The target is a DUF4313 domain-containing protein from Bacteroidales, and the sequence shown may be just one domain of it.

Target sequence: MNTQLAIIRSKGKEHICYREEECFVDVSYPMVTFTKGEDDFEIVKCDHPSMEETFLYQESRLSIVIEMYHNGWPALSLKDPVTHEIYTVLTVNLEDKAAFSLPDRAFVDINNNPDAMEFLLSNKLAEDTGYRRQSGWVSYPMVTLNLPTFYRLDPHAFSAILNIR

Starting design, an 81-residue minibinder: MIYFLRALLINKKTGEEKITEVNVRGSWAKKIIEALEDGELLLFVVLEALEHNEEYGDIGKEILKEADDWEVKILKLEEVN

Structure prediction before any mutation:
């Protein structure tokens, strides 16, 4: 369990936050803070990381892995849970200037993965922002990733991507 | 350290304007300053600053859907004492 991070629930929403002395700071939106004694929030107990959880995609049970592209965008892949071989990469790096991208936004590679949006949204792994970026002949959707879920799935891997920023 | 941000959002196709006023932490003010010379980047940085604001978050999300039609100008960015 990573003691430097916490899941904070406030107003029905979860935030994955850095633990600081007097407050919690959202890892993606550092202007979002939760100060002890001033703000109404709770610390969500993460009893059991879901490191072995698998998801059904195209009739295969696969594990989902979050990493980073070299330019700071999140990268999602689906892998065989036993062999760790890559089944597919769900995201595409458009070489966008999303250095404004916080670790919670990604473009979904619907060109190579026509089922990817339905998969991500139905499993509550992401939400559709509604923004689309044209690249070549494809209009790629941008999603916001459910980072508290990815922390629960693999706290070590999640914590590692924060050190790259 | 807290900064006050006043930003003017402009729809390039309709001329619609919106003024947003939010406080941001110094790390976000730095991101805004670094983006000043890149109008597309600046818009996304400002929209991200609005994302969780109670007053402007919904407006920011709607603008994000059509971000290619919008631009932003920074009217004020100054430290709050």

The site spans loops, strands and a little helix. Target residues Tyr29, Pro30, Met31, Phe100, Leu102 and Tyr131 offer aromatic and nonpolar surface, while Lys11, Lys97, Arg105 and Arg133 supply positive charge.

All structures and binding outcomes here come from computation, and none from experiment. Each candidate makes one or two swaps in the reference, meaning the best design so far. Swaps always name binder residues.

## Candidate 1: positions 4 and 67

Phe4Leu with Ala67Pro: keep or toss? Toss; predicted binding worsens sharply.

In the reference, the binder's loop residue Ala67 rests on target Tyr131, while Phe4, in the first strand, has no lasting target contact. The candidate cannot be placed reliably on the target. Proline may strain the loop, or leucine may disturb the binder's own packing.

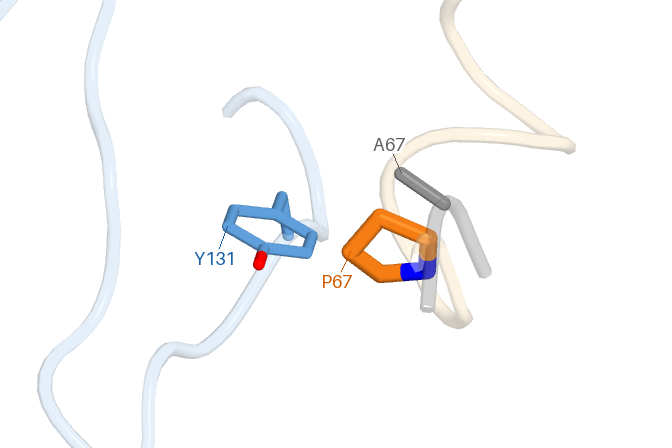
Ala67Pro near target Tyr131, overlaid on the reference pose, with the old side chain gray, the new one orange and the target blue. In every panel, a dashed line is a polar contact in that particular model; the text goes by what most predictions agree on, which may be fewer bonds.

## Candidate 2: position 38

After Asp38Glu, does binding go down? Yes, it is predicted to go down.

The binder's Asp38 lies against target Lys97 and forms a salt bridge with it, whereas glutamate only grazes the lysine. The binder also shifts, gaining some contacts but losing those from its Arg25 to target Pro30 and its Trp28 to target Leu102. Since the charge is unchanged, the extra length probably suits this loop poorly.

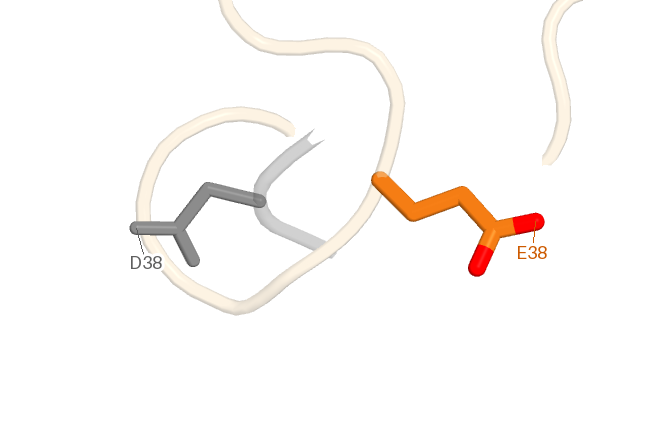
Asp38Glu, with the reference binder overlaid on the new pose.

## Candidate 3: positions 41 and 48

Is Leu41Phe with Glu48Thr affinity-enhancing, affinity-reducing or neutral? Strongly affinity-reducing, by prediction.

Both positions lie in the binder's second helix. Phenylalanine keeps leucine's contact with target Phe100 and also reaches Arg133, while position 48 trades target Leu102 for Tyr29. Elsewhere, losses include the hydrogen bond from binder Asp68 to target Tyr131 and the packing of binder Leu64 against target Thr129. These may outweigh the gains, though neither swap can be blamed alone.

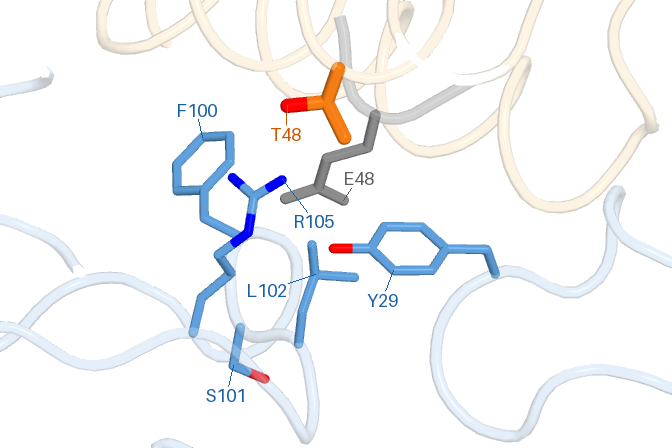
Glu48Thr with target Tyr29, Phe100, Ser101, Leu102 and Arg105.

## Candidate 4: position 64

True or false: Leu64Val would boost affinity? False; computed affinity goes down.

From the binder's third helix, Leu64 sits against target Thr129 and Tyr131. Valine merely brushes these residues and target Arg105. It is still nonpolar, but shorter and branched closer to the backbone, so it probably fills the space less well.

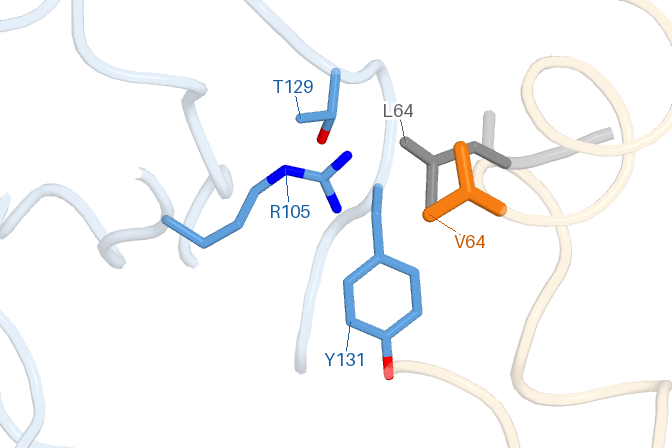
Leu64Val with target Arg105, Thr129 and Tyr131.

## Candidate 5: position 44

What does Phe44Tyr do to affinity? Predicted affinity decreases greatly.

Phe44, in the binder's second helix, packs against target Tyr131. Tyrosine adds only a hydroxyl, yet no dependable bound arrangement emerges. One plausible reading is that this spot has neither room nor a hydrogen-bond partner for a polar tip.

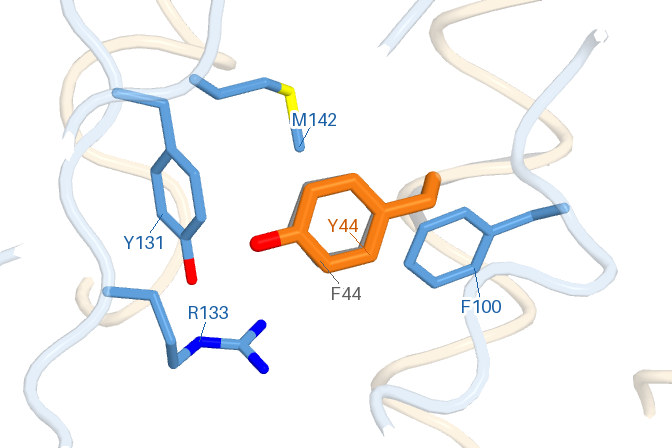
Phe44Tyr overlaid on the reference pose, with target Phe100, Tyr131, Arg133 and Met142.

## Candidate 6: positions 64 and 68

Does Leu64Ile with Asp68Glu reduce binding? Yes, it reduces modelled binding severely.

Both original residues touch target Tyr131, and the binder's loop residue Asp68 also hydrogen-bonds to it. The candidate's placement is too uncertain to show new contacts. The swaps preserve chemical character but alter branching and length, suggesting that shape matters for at least one of them.

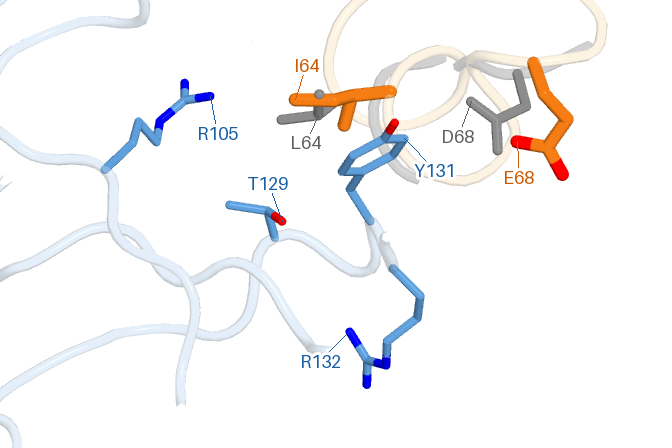
Leu64Ile and Asp68Glu with target Arg105, Thr129, Tyr131 and Arg132.

## Candidate 7: positions 41 and 64

Leu41Asn with Leu64Gln: keep or toss? Toss; binding is expected to be far weaker.

The binder's Leu41 covers target Phe100, and its Leu64 covers target Thr129 and Tyr131. With amides at both positions, no trustworthy complex is found. Polar groups are costly to take out of water, which may make them poor partners for these aromatic surfaces.

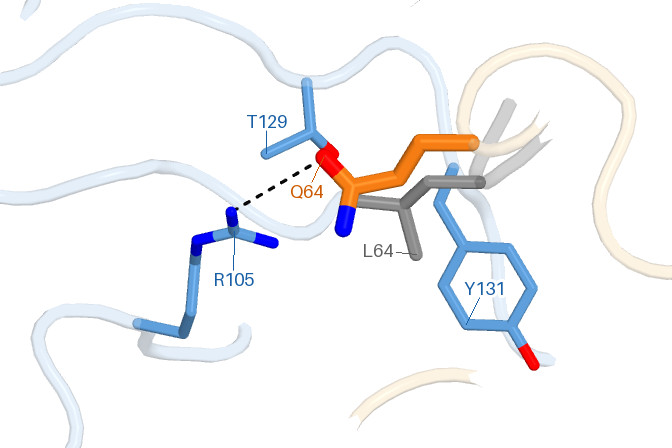
Leu64Gln with target Arg105, Thr129 and Tyr131.

## Candidate 8: positions 25 and 54

After Arg25Thr and Glu54Pro, does binding go down? Yes, predicted binding falls.

Arg25, in the binder's second strand, touches target Pro30 and hydrogen-bonds to its backbone; threonine keeps only the packing. Proline removes the salt bridge from the binder's loop residue Glu54 to target Lys11. The binder shifts too, bringing its Glu48 near the similarly charged target Asp104. Any of these changes could contribute.

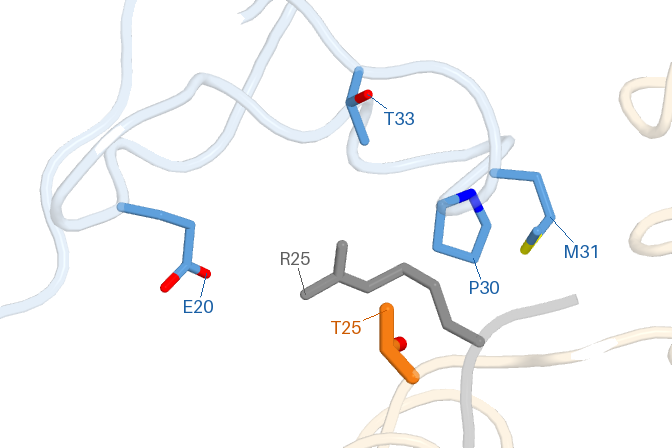
Arg25Thr with target Glu20, Pro30, Met31 and Thr33.

## Candidate 9: positions 31 and 68

How should Lys31Glu with Asp68Glu be classed: enhancing, reducing or neutral? Reducing, with a large loss of computed affinity.

Lys31, in the binder's first helix, only skims target Leu102, while binder Asp68 hydrogen-bonds to target Tyr131. The candidate has no reliable placement. Asp68Glu has now appeared in two heavy losses, which casts suspicion on it, but each time another swap comes along.

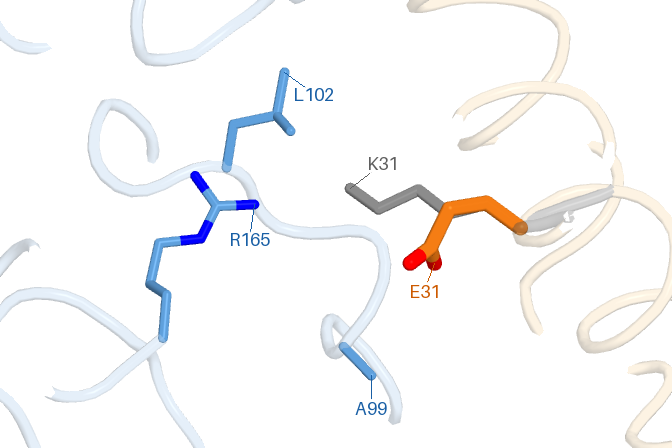
Lys31Glu overlaid on the reference pose, with target Ala99, Leu102 and Arg165.

## Candidate 10: position 48

True or false: Glu48Ala would boost affinity? True, predicted affinity goes up, and this candidate becomes the reference.

Glutamate lies against target Leu102, whereas alanine settles against target Tyr29, which binder Glu51 stops touching. A small, uncharged side chain probably suits these nonpolar surfaces better, and alanine also favors helices. Threonine reaches Tyr29 too in candidate 3, but Leu41Phe obscures its effect there.

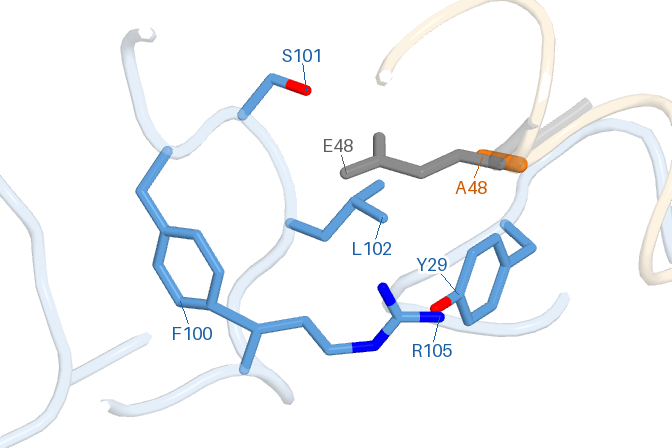
Glu48Ala with target Tyr29, Phe100, Ser101, Leu102 and Arg105.

## Candidate 11: position 41

How does Leu41Met affect affinity? Modelled affinity decreases.

In the new reference, binder Leu41 rests on target Ala98. Methionine meets target Trp73 instead, and binder Lys31 picks up target Phe100. The longer, more flexible side chain may fit less snugly than leucine, though the contacts alone do not explain the loss.

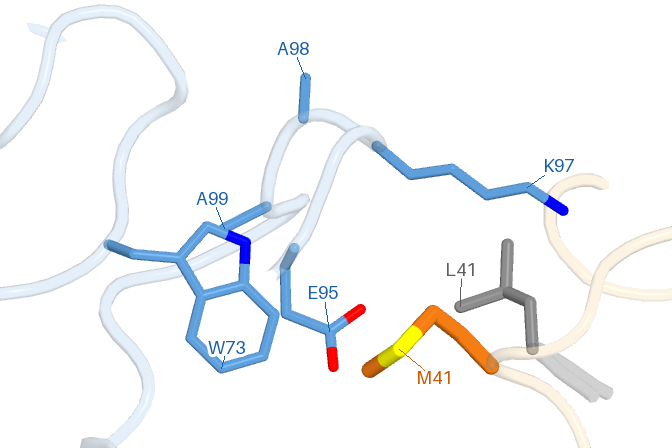
Leu41Met with target Trp73, Glu95, Lys97, Ala98 and Ala99.

## Candidate 12: positions 9 and 26

Does Leu9Phe with Gly26Ala reduce binding? No, it increases predicted binding, and both swaps join Glu48Ala in the reference.

Neither position, in the binder's first strand and first helix respectively, holds a steady target contact before or after. However, binder Glu51 regains target Tyr29, and binder His52 adds target His15. The benefit is presumably indirect, perhaps through better internal packing or a firmer helix, and cannot be assigned to either swap.

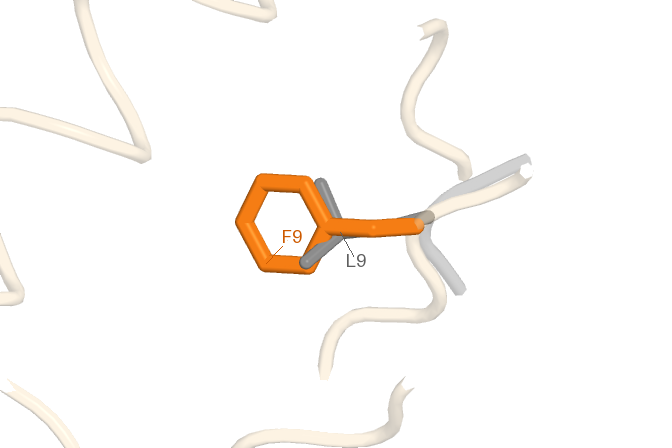
Leu9Phe, with no target residue near enough to be drawn.

## Candidate 13: positions 51 and 54

Glu51Arg with Glu54Asp: keep or toss? Toss; computed binding is much worse.

The binder's loop residue Glu51 forms a salt bridge with target Arg105. Arginine instead pairs with target Asp104 and hydrogen-bonds to Tyr29, but puts positive charge beside Arg105. The shorter acid at position 54 loses target Lys11, and packing against target Phe100 and His15 also suffers. The new polar contacts apparently cannot compensate.

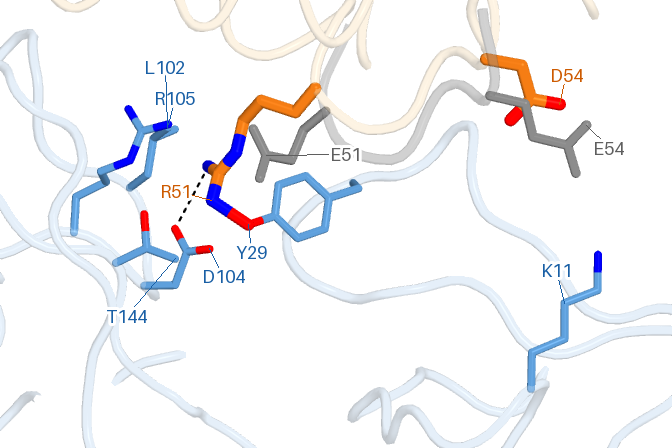
Glu51Arg and Glu54Asp with target residues including Lys11, Tyr29, Asp104 and Arg105.

## Candidate 14: position 51

After Glu51Gln, does binding go down? Yes, it is predicted to drop steeply.

Glutamine still lies against target Tyr29, but the salt bridge to target Arg105 becomes a hydrogen bond. Added contacts from binder Arg25 to target Pro30 and Thr33 do not offset the change. Because glutamine and glutamate are so close in shape, the negative charge is probably what matters.

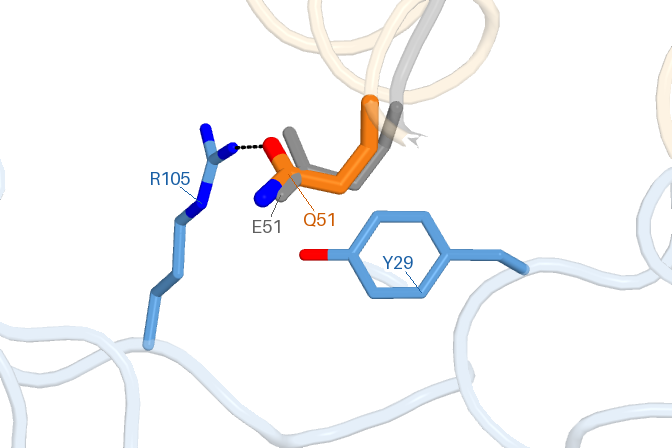
Glu51Gln with target Tyr29 and Arg105.

## Candidate 15: positions 54 and 64

Is Glu54Arg with Leu64Phe affinity-enhancing, affinity-reducing or neutral? Affinity-reducing, by a wide predicted margin.

In the reference, binder Glu54 pairs with target Lys11, and binder Leu64 fits against target Thr129 and Tyr131. The candidate yields no convincing complex. Arginine may repel the lysine, and phenylalanine may be the wrong shape for leucine's place, but their effects cannot be separated.

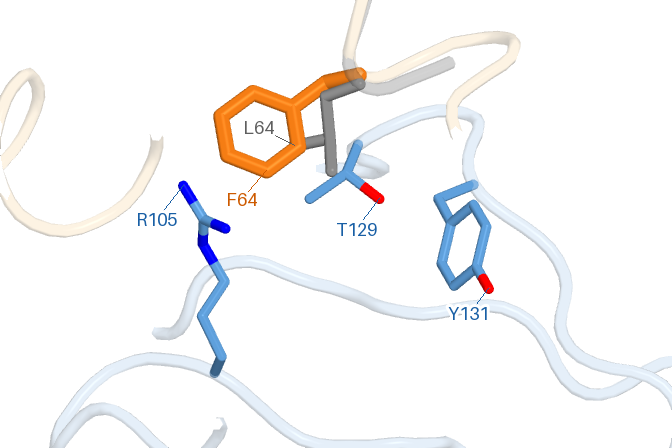
Leu64Phe overlaid on the reference pose, with target Arg105, Thr129 and Tyr131.

## What the target wants

The best design is candidate 12, carrying Leu9Phe, Gly26Ala and Glu48Ala. Its predicted binding is far better than the starting design's, and its interface is modelled with confidence.

Final sequence: MIYFLRALFINKKTGEEKITEVNVRASWAKKIIEALEDGELLLFVVLAALEHNEEYGDIGKEILKEADDWEVKILKLEEVN

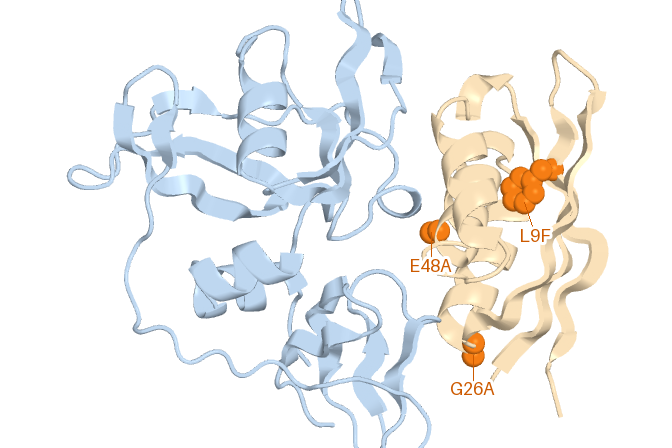
The final complex, with the target pale blue, the binder pale orange and the side chains changed from the start as orange spheres.

The predictions favor closely fitted nonpolar side chains: binder Leu41 on target Phe100, Phe44 on target Phe100 and Tyr131, Leu64 on target Thr129 and Tyr131, and a small Ala48 against target Tyr29 and Leu102. Binder Trp28 and His52 add packing but are never swapped. Away from the interface, binder Phe9 and Ala26 are favored as a pair.

They also favor acids facing the target's positive charges. The clearest cases are binder Glu51 with target Arg105 and binder Asp38 with target Lys97. Binder Glu54 with target Lys11, and the hydrogen bond from binder Asp68 to target Tyr131, have support only from paired swaps, while binder Glu40 with target Arg133 is untested.

The predictions argue against removing the charge at binder position 51, lengthening Asp38, adding a hydroxyl to Phe44, or replacing Leu41 or Leu64. On this surface, even swaps that look conservative can cost predicted affinity.